# Reading mutations in a minibinder against a DUF4288 protein

The target is a DUF4288 domain-containing protein from Gammaproteobacteria.

Target sequence: MFWVIDTKVKVLPQSSLPQDGSTFYFGRSIVPDESRENAVARLTATLEEDFMLVEEVSRVATYDSQQWDTEADEDYETKESYEEARQTGGIVFGCFASELSMED

Starting binder sequence: SKTLEELIEDLEKMLGSFIISGKNKAFIRALLKVVERAYEEGEEDAEKIIRELEEVDKAYKGRDKHLMKLIKKKLRQ

The two are predicted to dock like this:
Amino acid sequence: MFWVIDTKVKVLPQSSLPQDGSTFYFGRSIVPDESRENAVARLTATLEEDFMLVEEVSRVATYDSQQWDTEADEDYETKESYEEARQTGGIVFGCFASELSMED
Amino acid sequence: SKTLEELIEDLEKMLGSFIISGKNKAFIRALLKVVERAYEEGEEDAEKIIRELEEVDKAYKGRDKHLMKLIKKKLRQ
């Protein structure tokens, strides 16, 4: 079972994620797990290893190809992350966007 | 330049990170090659470098818009 998890994170200076002065960053990750609670816990702990502190989990859903198999840019990344997670059996992190980069 | 050195360091740090997917690493590696060449050649025309980076971004279908905005902002400062 594969979980699609959207997170709001606070990124500390030690993180490998490039920073633009934003406080919060947003990302979508795929977690292979049988349990929703375990999937969120593993994701949270793994992000913290790179100094990314989860402030909010805004979405937790199971991957469903009918919902995510579209040509929209966000759905394409989610599909690619799912395919990589299926092949590796590991957590796959999508691209994190800063709050500043999302303001037009 | 100092800006290009910082970009190289940032991109190399991302390539060594477990939070970056394998497909995203391929994109970042392509960006790094452009920046490294510009640094080695002493290229000072930021807009020329940006156009080369945009060619990579197009080939990867706009994979990481946040990273591209960050890089462009840094080069234009």

Every structure and binding effect described here is computed, and none is measured.

## p.Lys65Arg/p.Leu70Tyr

Problem: If p.Lys65Arg/p.Leu70Tyr is the only difference from the starting binder, our first reference, does binding stay the same?

Solution: No, predicted binding increases greatly, and this candidate becomes the reference. Both mutations lie in helix 4. Neither lysine nor arginine at position 65 holds a steady target contact, while Tyr70 rests against target Pro18 and Asp20, as leucine does. An aromatic face may suit the proline ring better, although the paired change cannot establish that.

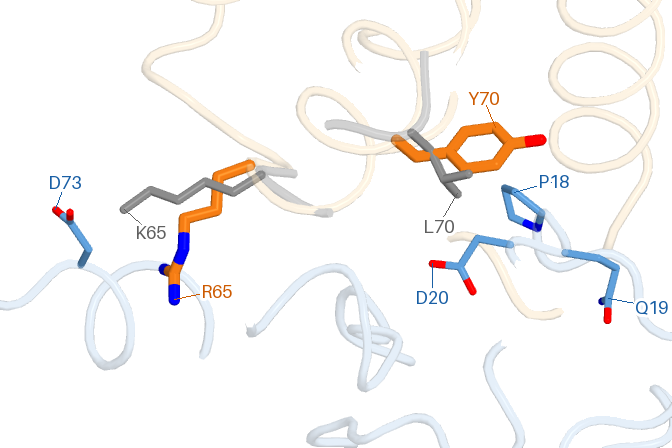
Binder mutations p.Lys65Arg/p.Leu70Tyr, with old side chains in gray, new ones in orange, and target Pro18, Gln19, Asp20 and Asp73 in blue. In every panel, a dashed line is a polar contact in that particular model; only those that persist from model to model count as bonds in the text.

## p.Tyr70Phe

Problem: How would you rate p.Tyr70Phe as a modification to the binder?

Solution: Neutral, by prediction, so the reference keeps tyrosine. Phenylalanine lies against the same target residues, Pro18 and Asp20. It retains the ring and lacks only the hydroxyl, which suggests that the hydroxyl contributes little.

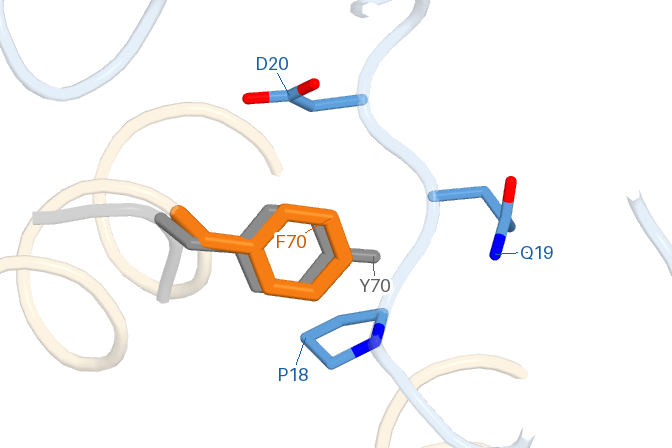
Mutation p.Tyr70Phe with target Pro18, Gln19 and Asp20.

## p.Phe18Arg/p.Lys69Gly

Problem: How should p.Phe18Arg/p.Lys69Gly rank against the reference?

Solution: About level in predicted binding, and neither mutation is kept. Binder loop position 18 trades packing against target Thr46, Glu49 and Asp50 for a salt bridge to Glu49. In helix 4, Gly69 gives up lysine's hydrogen bonds to the backbone of target Ser101 and Glu103. Either both positions are tolerant, or a gain offsets a loss.

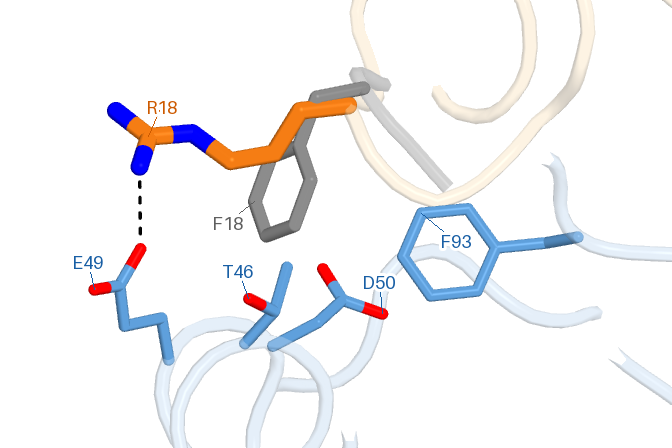
Mutation p.Phe18Arg with target Thr46, Glu49, Asp50 and Phe93.

## p.Lys23Asn/p.Tyr70Met

Problem: Does p.Lys23Asn/p.Tyr70Met improve, impair or maintain binding?

Solution: It severely impairs predicted binding. The candidate cannot be placed reliably on the target, so its contacts are unknown. In the reference, Lys23 of helix 2 only grazes target Glu80 and Glu84, whereas Tyr70 covers target Pro18 and Asp20. Replacing that ring with flexible methionine is the likelier cause.

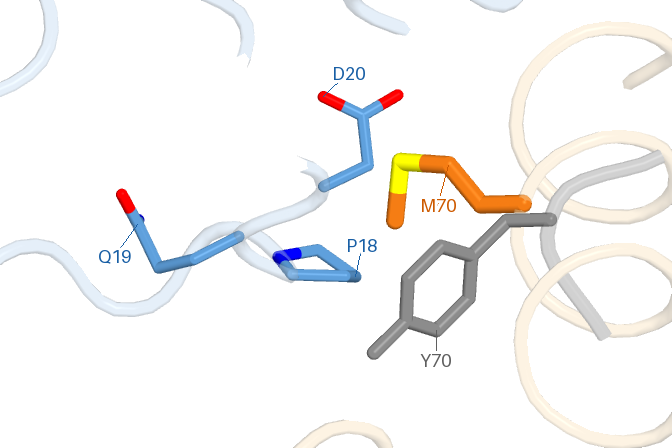
Mutation p.Tyr70Met, laid onto the earlier design's pose, with target Pro18, Gln19 and Asp20.

## p.Met14Asn/p.Tyr70Leu

Problem: What would you expect from a binder carrying p.Met14Asn/p.Tyr70Leu?

Solution: Expect much weaker binding. No trustworthy arrangement of the complex emerges. In the reference, Met14 of helix 1 and Tyr70 both lean on target Pro18. Making one short and polar while removing the other's ring plausibly uncovers that proline, though their shares of the loss cannot be separated.

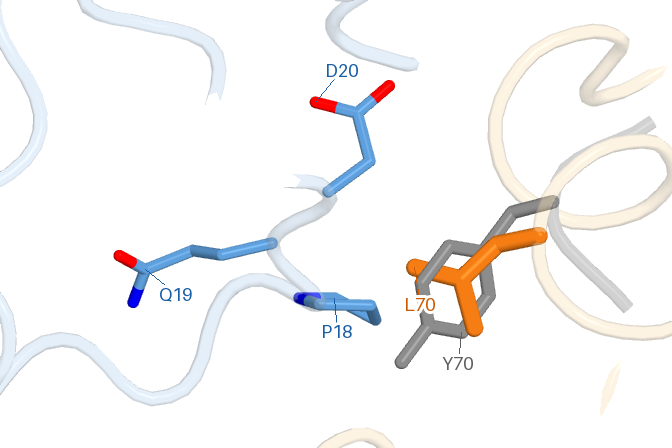
Mutation p.Tyr70Leu with target Pro18, Gln19 and Asp20.

## p.Met14Val/p.Phe18Met

Problem: With p.Met14Val/p.Phe18Met as the only difference, does binding remain the same?

Solution: No, it is predicted to decrease. Val14 still reaches target Pro18, but Met18 merely brushes target Thr46, Glu49 and Phe93, in place of phenylalanine's firmer packing. Binder His66 also shifts from target Ser101 toward Pro18, Asp20 and Ser98. The shorter, branched valine or the looser loop contact could each be responsible.

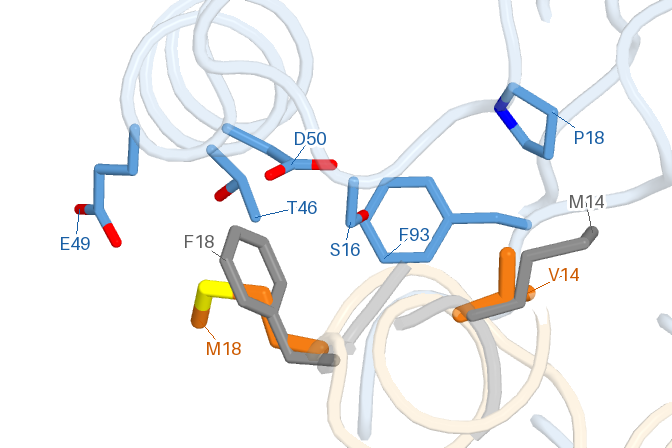
Mutations p.Met14Val/p.Phe18Met with target Pro18, Thr46, Glu49 and Phe93.

## p.Lys23Tyr/p.Tyr70Gly

Problem: How does p.Lys23Tyr/p.Tyr70Gly rate as a change to binding?

Solution: Very harmful, according to the prediction. Tyr23 improves on lysine's glancing contact, packing against target Glu80 and making a backbone hydrogen bond to target Glu84. Gly70, however, has no side chain to lay over target Pro18 and Asp20. The added contacts in helix 2 apparently cannot make up for the missing ring.

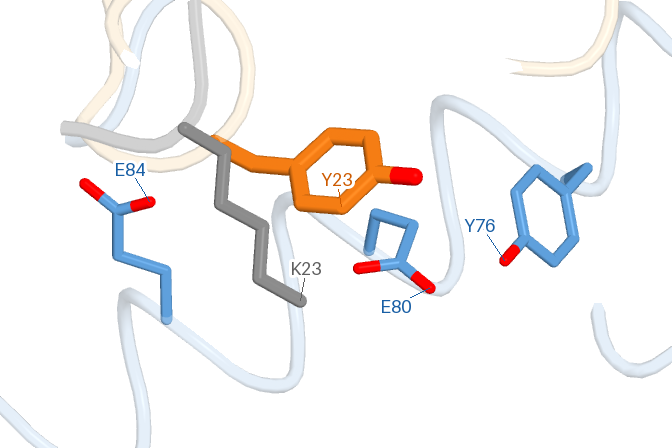
Mutation p.Lys23Tyr with target Tyr76, Glu80 and Glu84.

## p.Lys13Arg/p.Tyr70Arg

Problem: Where should p.Lys13Arg/p.Tyr70Arg rank relative to the reference?

Solution: Far below it in predicted binding, with no dependable bound structure. In the reference, Lys13 of helix 1 hydrogen-bonds to the backbone of target Ser15 and lies against Ser16. Arginine is a conservative replacement there, so suspicion falls on position 70, where a flexible, charged chain replaces the ring beside target Pro18.

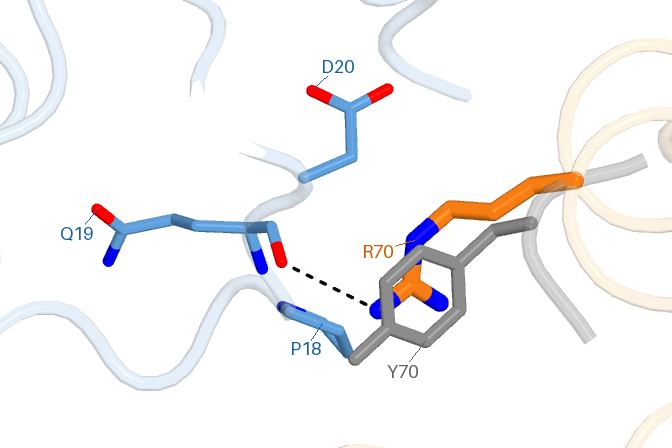
Mutation p.Tyr70Arg with target Pro18, Gln19 and Asp20.

## p.Phe18Gln/p.Lys69His

Problem: By your estimate, does p.Phe18Gln/p.Lys69His improve, impair or maintain binding?

Solution: It roughly maintains predicted binding, and the reference stands. Gln18 preserves packing with target Thr46 and adds a hydrogen bond to Glu49. His69 still touches target Ser101 but lacks lysine's hydrogen bonds to the target backbone. Again, neither Phe18 nor Lys69 seems essential.

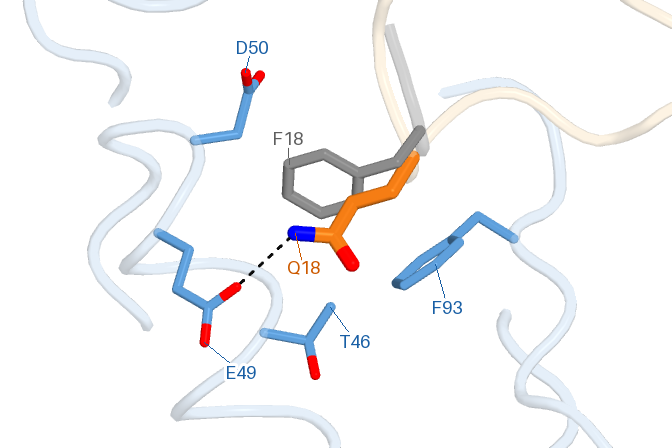
Mutation p.Phe18Gln with target Thr46, Glu49, Asp50 and Phe93.

## p.Lys13Glu/p.Ile19Val

Problem: What do you expect when p.Lys13Glu/p.Ile19Val is applied to the binder?

Solution: Expect far weaker binding. Glu13 stays against target Ser16 but loses the hydrogen bond to Ser15, and it adds negative charge near an acidic target. In the binder loop, the smaller Val19 retains target Asp50, Met52 and Phe93 but no longer reaches Leu17. Binder His66 and Tyr70 also lose some packing. Either mutation could drive the decline.

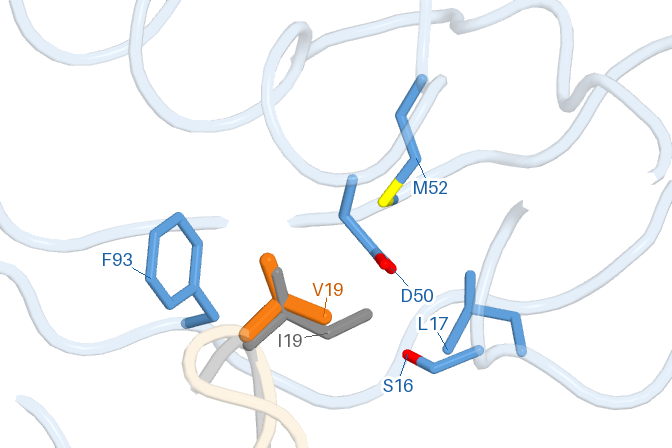
Mutation p.Ile19Val with target Leu17, Asp50, Met52 and Phe93.

## p.Ile19Phe

Problem: If p.Ile19Phe is the sole change, is binding the same?

Solution: No, predicted binding falls sharply. Phe19 keeps isoleucine's contacts with target Asp50, Met52 and Phe93 and loses Leu17, while binder His66 and Tyr70 shift partners. The Leu17 contact also disappears in the neutral p.Phe18Gln/p.Lys69His candidate, so that loss alone explains little. More plausibly, this largely hydrophobic patch fits isoleucine's shape better than a bulky ring.

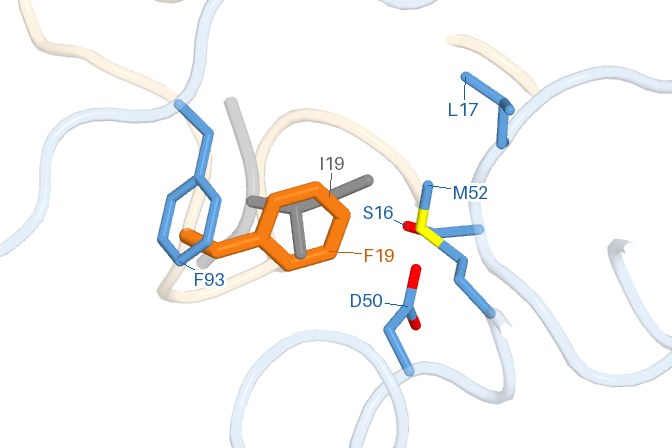
Mutation p.Ile19Phe with target Leu17, Asp50, Met52 and Phe93.

## p.Lys23Phe/p.His66Gln

Problem: What rating would you give p.Lys23Phe/p.His66Gln?

Solution: Strongly harmful to predicted binding, and the candidate's placement is uncertain. In the reference, His66 of helix 4 nestles against target Ala97, Ser101 and Met102 and hydrogen-bonds to Ser101. Glutamine can form hydrogen bonds but lacks the flat ring, which may matter here. Phe23 also removes a positive charge near target Glu80 and Glu84, so it may share the blame.

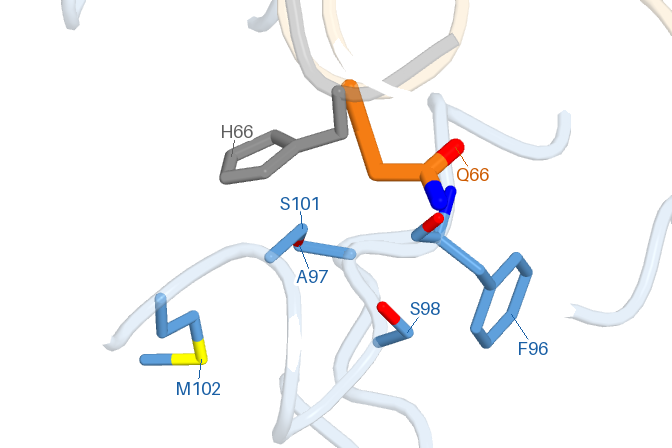
Mutation p.His66Gln with target Ala97, Ser98, Ser101 and Met102.

## p.Phe18Pro/p.His66Gln

Problem: How would you rank p.Phe18Pro/p.His66Gln against the reference?

Solution: Far below it, by prediction, again without a reliable complex to inspect. Proline removes the ring that meets target Thr46, Glu49 and Asp50, and may distort the loop beside binder Ile19. Still, both candidates containing Gln66 fare badly, which points toward a need for histidine without isolating it.

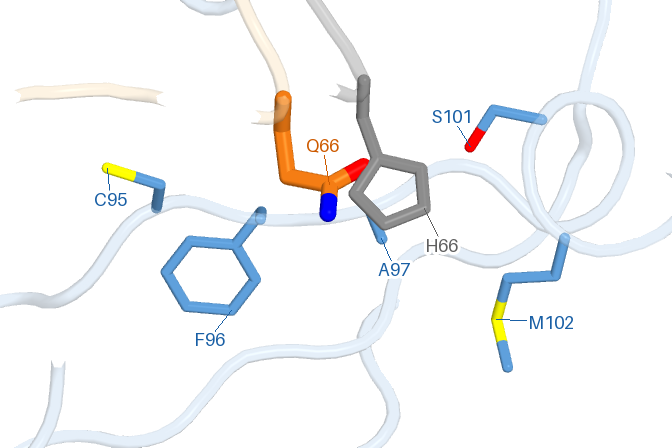
Mutation p.His66Gln with target Cys95, Phe96, Ala97, Ser101 and Met102.

## p.Ile19Lys/p.Asn24Tyr

Problem: Is binding improved, impaired or maintained by p.Ile19Lys/p.Asn24Tyr?

Solution: Predicted binding is greatly impaired. With no credible bound arrangement, we can only infer why. Lys19 would bring a charge to target Leu17, Met52 and Phe93, the nonpolar partners of isoleucine. In helix 2, Asn24 only skims target Phe93, Gly94 and Cys95, and a large tyrosine might crowd them.

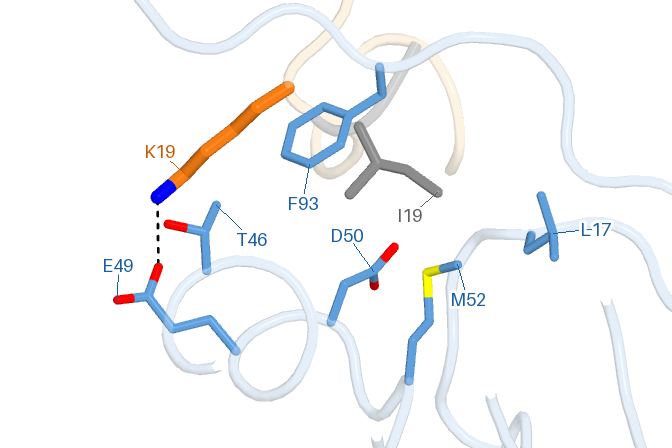
Mutation p.Ile19Lys with target Leu17, Asp50, Met52 and Phe93.

## p.Gly22Gln

Problem: What should we expect from p.Gly22Gln?

Solution: Expect stronger binding, and this candidate becomes the reference. Gly22 in helix 2 makes a backbone hydrogen bond to target Glu84. Glutamine preserves it and also lays its side chain against that glutamate. The extra packing probably helps, as may glutamine's greater preference for a helix.

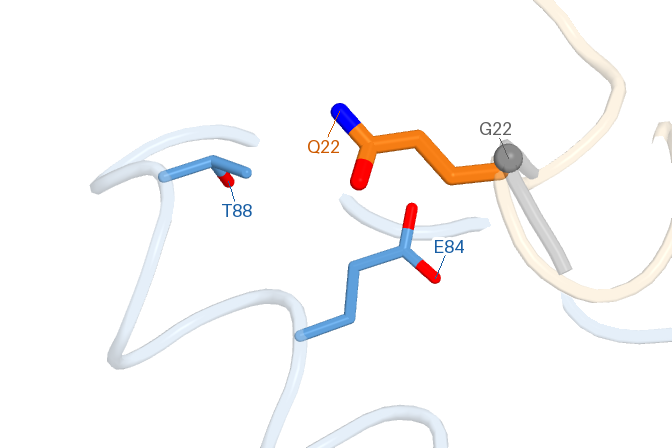
Mutation p.Gly22Gln with target Glu84 and Thr88.

## p.Lys13Gly

Problem: If only p.Lys13Gly separates a candidate from the new reference, does binding stay the same?

Solution: No, computed binding decreases. Lys13 rests against target Ser16, which glycine scarcely reaches. The cost may come from that lost packing, from glycine loosening helix 1, or from both.

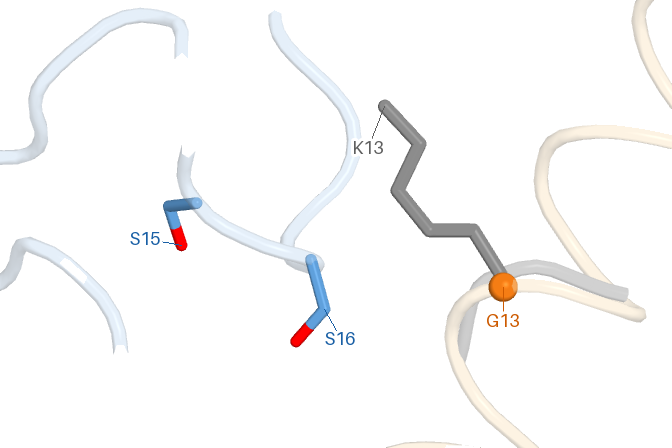
Mutation p.Lys13Gly with target Ser15 and Ser16.

## p.Lys13His/p.Lys69Tyr

Problem: How do you rate p.Lys13His/p.Lys69Tyr as a modification?

Solution: About neutral for predicted binding, so both lysines stay. His13 keeps the contact with target Ser16. Tyr69 exchanges lysine's hydrogen bonds and its salt bridge to target Asp104 for packing against target Asp20, Leu100, Ser101 and Asp104. Position 13 may need a side chain more than a positive charge, while position 69 again looks permissive.

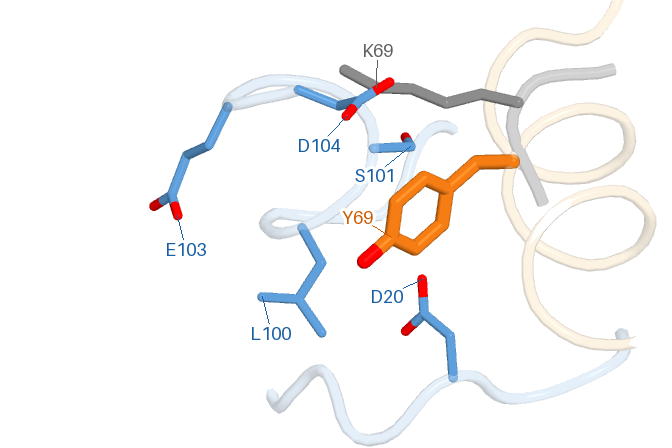
Mutation p.Lys69Tyr with target Asp20, Leu100, Ser101 and Asp104.

## p.Phe18Lys/p.Ile20Tyr

Problem: Where does p.Phe18Lys/p.Ile20Tyr rank against the reference?

Solution: Above it in predicted binding, and both loop mutations are carried forward. Lys18 replaces phenylalanine's packing with a salt bridge to target Glu49. Where Ile20 hardly meets target Leu17, Tyr20 hydrogen-bonds to the backbone of target Ser16 and Leu17, and also bonds to and packs against Ser16 itself. Nearby, binder Ser17 gains a hydrogen bond to target Asp50. Since Arg18 forms a similar salt bridge in a neutral candidate, Tyr20 may contribute more, but neither mutation is tried alone.

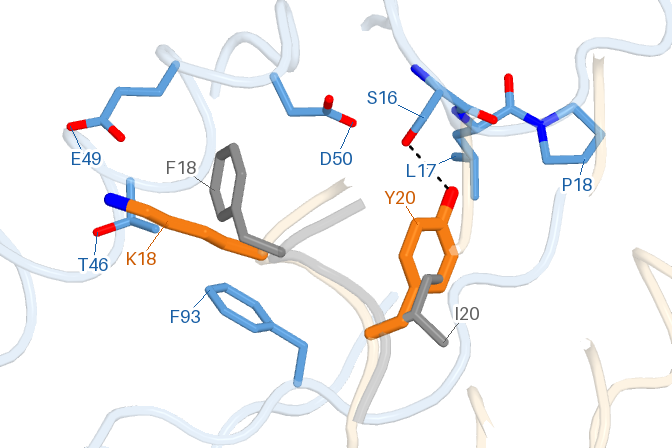
Mutations p.Phe18Lys/p.Ile20Tyr with target Ser16, Leu17, Glu49 and Asp50.

## The resulting design

The best candidate overall carries p.Phe18Lys/p.Ile20Tyr/p.Gly22Gln/p.Lys65Arg/p.Leu70Tyr. It is predicted to bind far better than the starting binder, and its interface is modelled with confidence.

Final binder sequence: SKTLEELIEDLEKMLGSKIYSQKNKAFIRALLKVVERAYEEGEEDAEKIIRELEEVDKAYKGRDRHLMKYIKKKLRQ

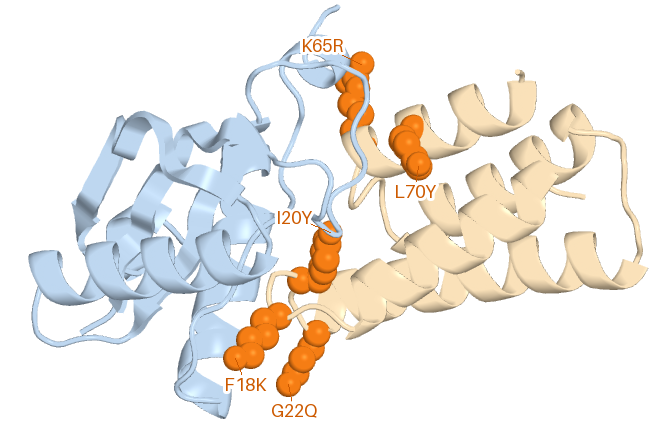
The whole final complex, with the target pale blue, the binder pale orange, and side chains that differ from the start as orange spheres.

## What does this target want from a binder?

The predictions favor an interface carried by binder positions 19, 70 and probably 66. Isoleucine at 19 suits target Met52 and Phe93. An aromatic ring at 70, either tyrosine or phenylalanine, covers target Pro18, apparently helped by binder Met14. Histidine at 66 meets the target around Ala97 and Ser101, although its support comes only from paired mutations.

Around these, the predictions favor glutamine at 22 against target Glu84, a side chain such as lysine or histidine at 13 to reach target Ser16, and binder Lys18 together with Tyr20 for polar contacts to target Glu49, Ser16 and Leu17. Binder positions 18 and 69 accept the most variety.

The clearest things to avoid in the binder are phenylalanine at 19 and glycine at 13, each of which lowers predicted binding alone. Paired mutations also argue against nonaromatic residues at 70, valine or lysine at 19, glutamine at 66, and shorter side chains at 14.